The starting design is a 70-residue minibinder that lays its β-sheet against a GNAT family N-acetyltransferase from Curtobacterium. All structures and binding effects here are computed, not measured.

Target: MTDEPLLEIRSASETDAASVAAVVVRAYANEQGWVSDAELVTGERTSPDQVRAMIRAPRSVVLVAVHDATIVATCHLRASDRATAHLGMLAVDPAWQSRGISRRLRTAAIAYAEEALACESVELEVLSVHEGLRRVYERSGFIATGETRPFPAHVARVAGLHFVVLRRSLGASGQNPDV

Starting design: RRRYRTPDYDYIFGRLEEDGREYYYAFALDRKTGRVLLLERDPDRFRELGEEAFLRETEEAAERHRRRRR

Here is the predicted structure of the unmutated complex.
């Protein structure tokens, strides 16, 4: 048995929407200092209505990690084609962080992207200043594509803030063998 | 990666390494709705049982979960 908490990982239903949005808002409030309070509006991007839209959209799924009937983590996958799924909204309730939950949910998302969405890769964005998180993804087989995407300068608290795009291949194995 | 199909579900099983750790995943994809009932299993359980038994337990867990959620 693992020393990690017992979790159920499943797709969200529309009745989960408020709980999902709340976890995202709480998790993003923990991202201090990088985005102005106005743009700490993950709530605008993760309101219950937006979560329902994500659940309803074709080739789109919200995955949740559940402990004792409580949603403690969530992420969103979507794909417009069979090439690349976009992984976003990966959030763990602050009370549950540092217990391997984000890793477990990321593993589930990777499996879903390959097996249910039939994609060849998973792509995500990491804020340029969040080097620790970037290193976590790189150790998980994600590789910087060289692409960046703009972050609105008028809401950034740090000059030059942007997103770095990382991608992990599926099926060909982004896993590193033990050497 | 293994996949097999029953009348109601695709059962998919695989293994990933991330952050220097192995993860075994198994999920039941409801073919009619596209919904997922169970995705991840304990890697220590896989090591105890072997692949065939682990997958069988995953199928049983997914069926129990579906019946409870109805």
């Amino acid at each position: 048995m693992t020393d990690e908490p017992l979790l159920e990982i499943r797709s969200a239903s529309e009745t989960d929407a408020a709980s999902v949005a709340a976890v995202v808002v709480r998790a993003y409030a923990n991202e201090q200092g990088w985005v102005s309070d106005a743009e700490l509006v993950t709530g605008e991007r993760t309101s219950p209505d937006q979560v329902r839209a994500m659940i309803r959209a074709p080739r789109s799924v919200v995955l949740v990690a559940v402990h004792d009937a409580t949603i403690v983590a969530t992420c969103h996958l979507r794909a417009s084609d069979r090439a690349t799924a976009h992984l976003g909204m990966l959030a763990v309730d602050p009370a549950w962080q540092s217990r391997g939950i984000s890793r477990r949910l990321r593993t589930a998302a990777i499996a879903y992207a390959e097996e249910a969405l039939a994609c060849e890769s998973v792509e995500l964005e990491v804020l340029s200043v969040h080097e620790g998180l970037r290193r976590v993804y790189e150790r998980s087989g994600f590789i910087a594509t060289g692409e960046t995407r703009p972050f609105p300068a008028h809401v950034a608290r740090v000059a030059g803030l942007h997103f770095v795009v990382l991608r992990r291949s599926l099926g060909a194995s982004g896993q590193n063998p033990d050497v | 990666r293994r996949r097999y199909r029953t009348p109601d579900y695709d059962y998919i099983f695989g293994r990933l390494e991330e952050d220097g750790r192995e993860y075994y995943y198994a999920f039941a994809l409801d073919r009619k709705t596209g919904r997922v009932l169970l995705l991840e299993r304990d890697p220590d359980r896989f090591r105890e049982l072997g692949e065939e038994a682990f997958l069988r337990e995953t199928e049983e867990a997914a069926e129990r979960h579906r019946r409870r959620r109805r």

Binder V36 pairs its backbone with target S11, while binder L16, Y23, Y25, F27 and L29 cover the target helix running from R103 to A116. Salt bridges link binder R1 and R3 to the target's E114/E115 patch, and binder E18, D19 and E40 to target R106, R139 and R104, respectively. Each trial mutates the incumbent, the best binder so far.

## Trial 1: D10I

D10I is disfavored by the calculation. D10, on strand 2, has no stable contact with the target, yet the isoleucine variant cannot be placed reliably. The contacts do not explain the loss.

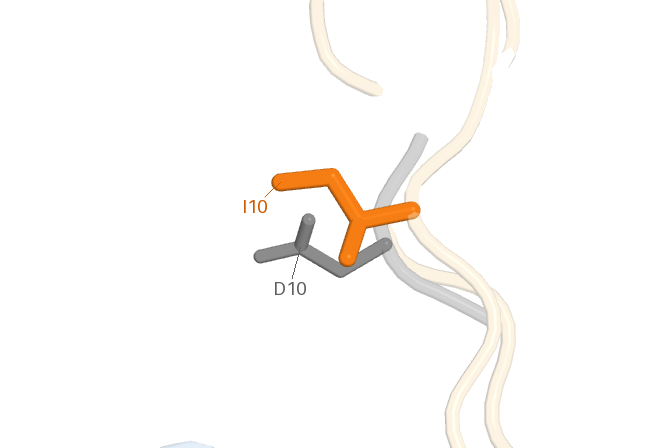
D10I, with no target residue near enough to draw; close-ups show old side chains in gray, new ones in orange and target residues in blue. Each close-up shows one of several predicted models, with close polar atoms joined by dashes; the text counts only contacts that most of the models share.

## Trial 2: R69F

R69F performs about the same in silico and is not kept. This loop arginine sits near the like charge of target R10, whereas phenylalanine only grazes target E8. The pose shifts and binder D19 gains a backbone hydrogen bond to target R139, without net benefit.

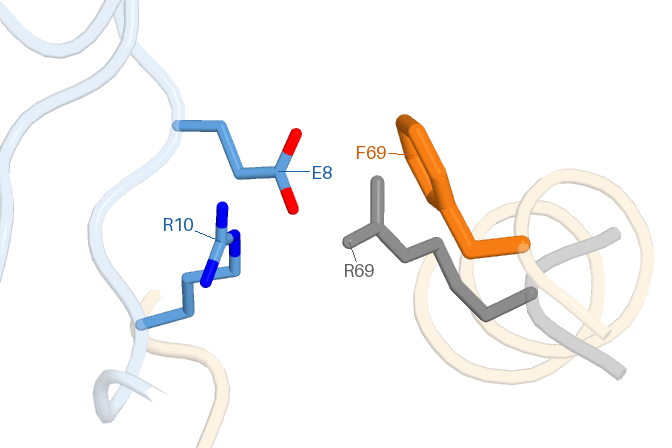
R69F beside target E8 and R10.

## Trial 3: E40K

With E40K, the design is less likely to bind, by the model. E40, on strand 4, packs against target R104 and forms a salt bridge with it. Lysine yields no dependable pose, plausibly because two positive charges now meet.

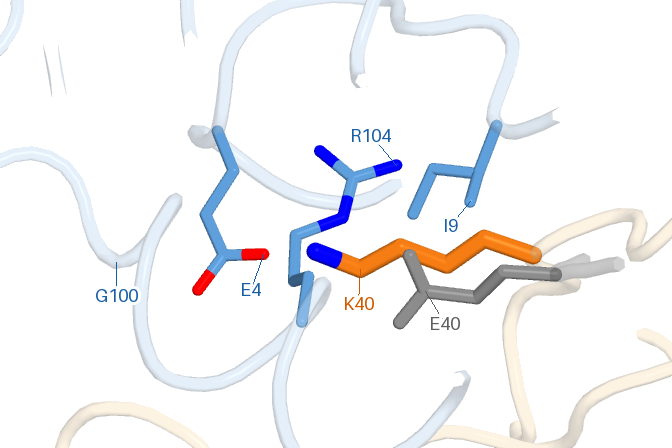
E40K laid onto the earlier pose, with target E4, I9, G100 and R104.

## Trial 4: E40W

The calculation is indifferent to E40W, so E40 stays. Tryptophan gives up the salt bridge but still rests against target R104. A broad ring lying on the arginine may compensate, suggesting that negative charge is not essential here.

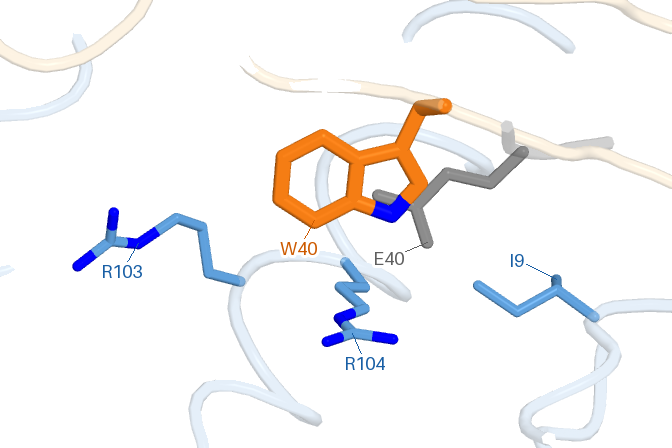
E40W with target I9, R103 and R104.

## Trial 5: R1K

R1K roughly matches the incumbent in silico and is set aside. The N-terminal arginine bridges target E114 and E115; lysine keeps the first bridge and packs against target N176. The binder shifts, and its V36 loses one hydrogen bond to target S11. These changes appear to balance.

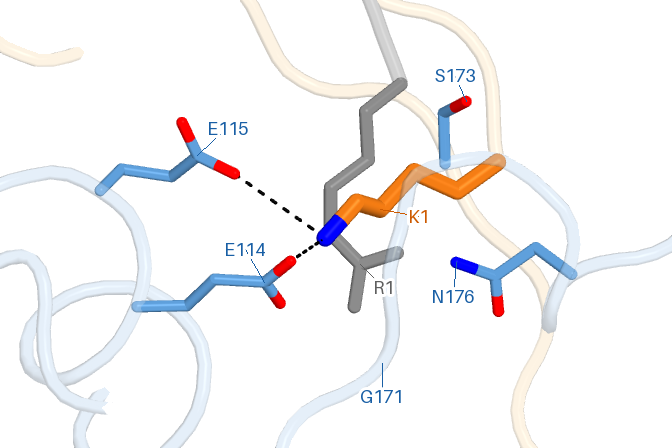
R1K with target E114, E115, G171, S173 and N176.

## Trial 6: E40P

E40P underperforms in silico. The glutamate that pairs with target R104 is gone, and no convincing pose emerges. Since tryptophan is tolerated, the likelier cause is that proline distorts strand 4 or cannot supply the same packing.

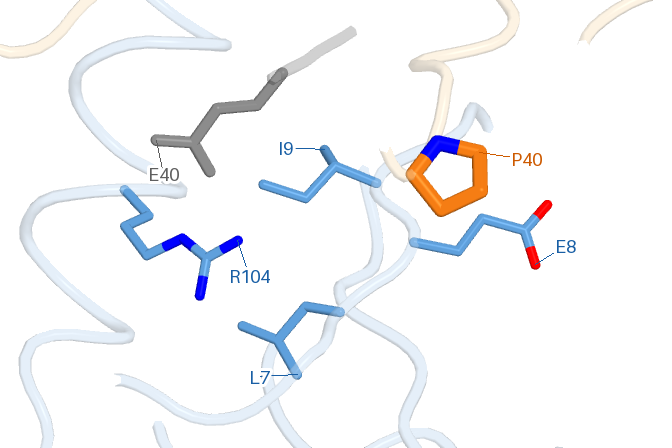
E40P laid onto the earlier pose, with target L7, E8, I9 and R104.

## Trial 7: D44P

The calculation disfavors D44P. D44, in helix 1, makes no lasting target contact, but proline leaves the binder's placement uncertain. The contacts offer no reason; an effect on the binder's own fold is possible.

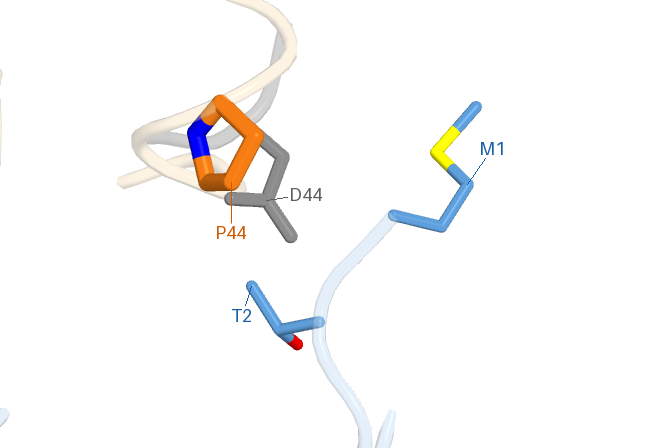
D44P laid onto the earlier pose, with target M1 and T2.

## Trial 8: V36F

V36F makes binding less likely, by the model. On strand 4, valine hydrogen-bonds through its backbone to target S11 and nestles against target S11 and Y112. The variant has no reliable pose, perhaps because the larger ring pushes the paired strands apart.

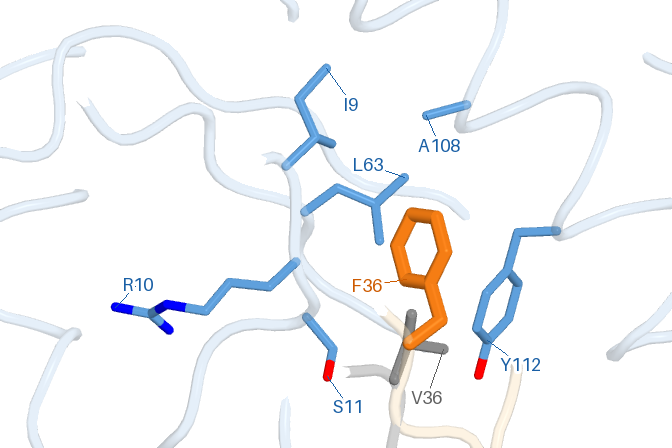
V36F among target I9, R10, S11, L63, A108 and Y112.

## Trial 9: L37V

L37V outperforms the starting design in silico and becomes the incumbent. On strand 4, leucine brushes target E8 and I9; valine also brushes target R10. The pose shifts, and binder H65 loses its hydrogen bond to target E8. Such light contacts explain little, though valine's preference for β-strands may steady this edge.

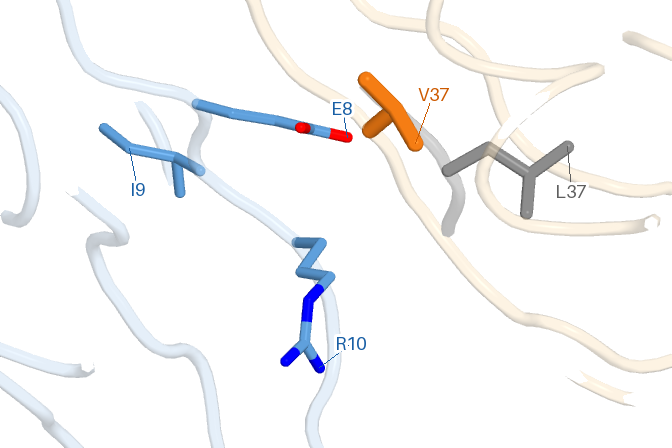
L37V beside target E8, I9 and R10.

## Trial 10: H65D

Against the new incumbent, H65D is disfavored by the calculation. H65, in helix 2, now packs against target R10, whereas aspartate sits near the negative charge of target E8. Binder F27 gains packing with target E115, but binder R35 approaches target R10. Lost packing at position 65 and two like-charge pairs probably outweigh that gain.

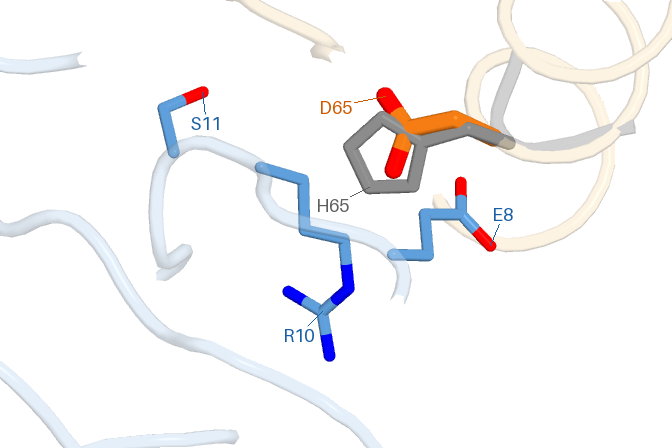
H65D with target E8, R10 and S11.

## Trial 11: A61Y

A61Y underperforms the incumbent in silico. Alanine in helix 2 hardly reaches target E8, while tyrosine packs against it. The added contact does not account for the decline, although a bulky ring may cost the carboxylate some solvation.

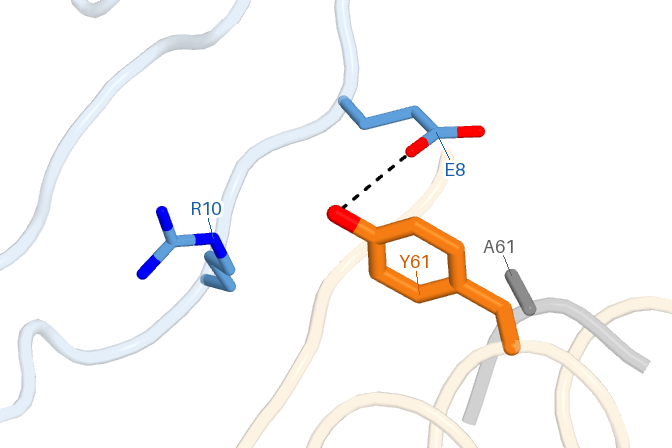
A61Y beside target E8 and R10.

## Trial 12: E18K

The E18K variant is far less likely to bind, by the model. E18, on strand 2, packs against target R103 and forms a salt bridge with target R106. Lysine gives no trustworthy pose, consistent with repulsion from this arginine-rich patch.

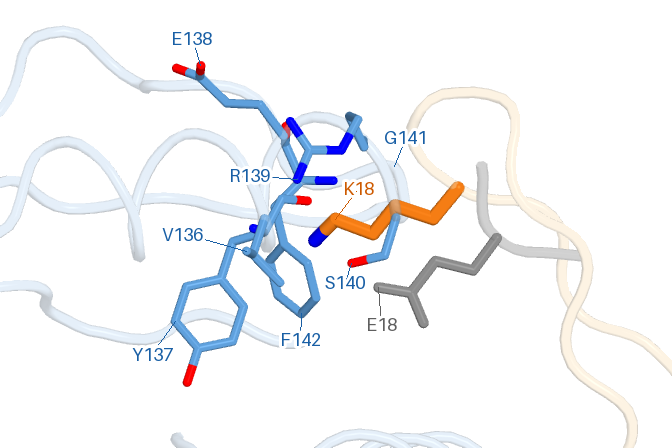
E18K laid onto the earlier pose, with target V136 through F142.

## Trial 13: G34N

G34N is favored by the calculation and joins L37V in the incumbent. Glycine on strand 4 skims target Y112, and asparagine extends that light touch to target A116. Elsewhere, binder Y23 gains packing with target E4, and binder L38 with target T107. The benefit may come from a better-seated sheet.

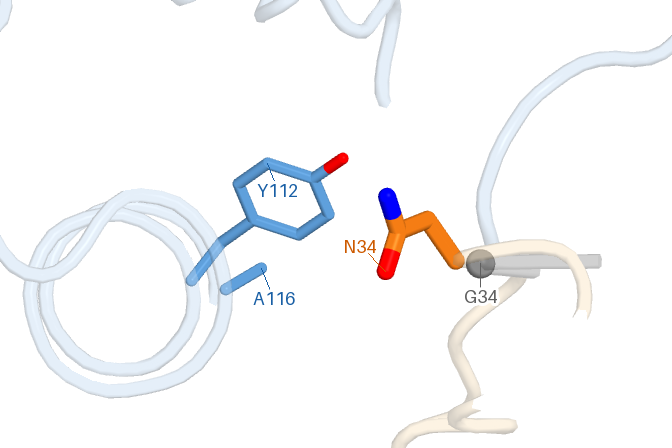
G34N with target Y112 and A116.

## Trial 14: Y25F

Y25F underperforms by a wide margin in silico. Tyrosine on strand 3 rests on target T107, and phenylalanine also reaches target A108 and A111. However, the pose shifts: binder R3 and I12 lose their salt bridge and packing, respectively, with target E115, and binder R21 approaches the like charges of target R103 and R104. Binder E18 trades packing against target R103 for a salt bridge to target R168. Removing the hydroxyl seems to buy local packing at the expense of the wider interface.

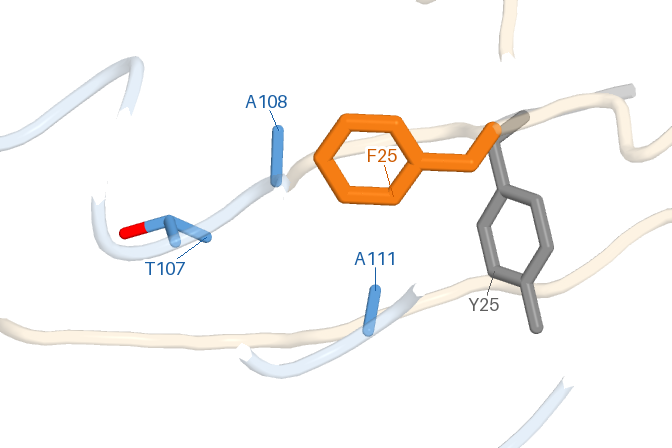
Y25F, with the old binder laid onto the new pose, beside target T107, A108 and A111.

## Trial 15: H65N

The calculation favors H65N, and it is carried forward. In the incumbent, this helix 2 histidine packs against target R10 and hydrogen-bonds to target S11. Asparagine keeps only the packing, while binder R68 also settles against target R10. A smaller, neutral side chain may make room for R68 without the repulsion suspected for aspartate.

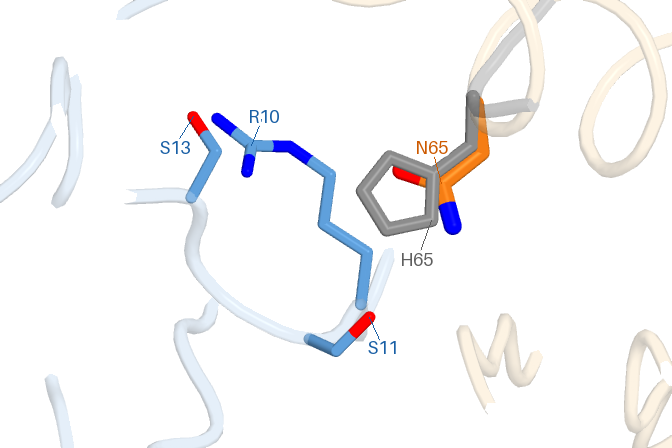
H65N with target R10, S11 and S13.

## The resulting design

The best design carries G34N, L37V and H65N. It is far more likely to bind than the start, by the model, and its interface is predicted with confidence.

Final design: RRRYRTPDYDYIFGRLEEDGREYYYAFALDRKTNRVVLLERDPDRFRELGEEAFLRETEEAAERNRRRRR

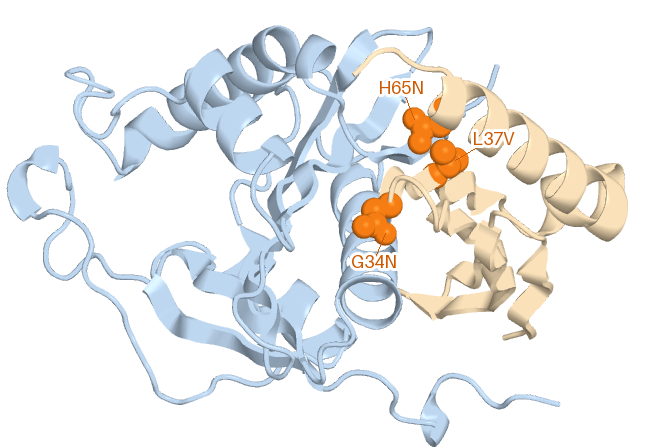
The final complex, with the target in pale blue, the binder in pale orange and the G34N, L37V and H65N side chains as orange spheres.

## What this target wants

The predictions favor a sheet that pairs with the target's strand and covers the adjacent helix. Binder V36 and L38 form backbone hydrogen bonds to target S11 and I9. Aliphatic and aromatic side chains at binder I12, L16, Y23, Y25, F27 and L29 cover target R103 through A116. Around them, charges are largely complementary: binder E18, D19 and E40 meet target arginines, while binder R1 and R3 meet the acidic E114/E115 patch.

On the binder, the calculation prefers valine at 36 and 37, tyrosine at 25, and asparagine at 34 and 65, and it tolerates lysine at 1 and tryptophan at 40. It disfavors lysine at 18 or 40, aspartate at 65, proline at 40 or 44, isoleucine at 10, phenylalanine at 25, and bulky rings at 36 or 61. The predicted gains come from modest changes around the edge of the interface that preserve its central packing and charge pairing.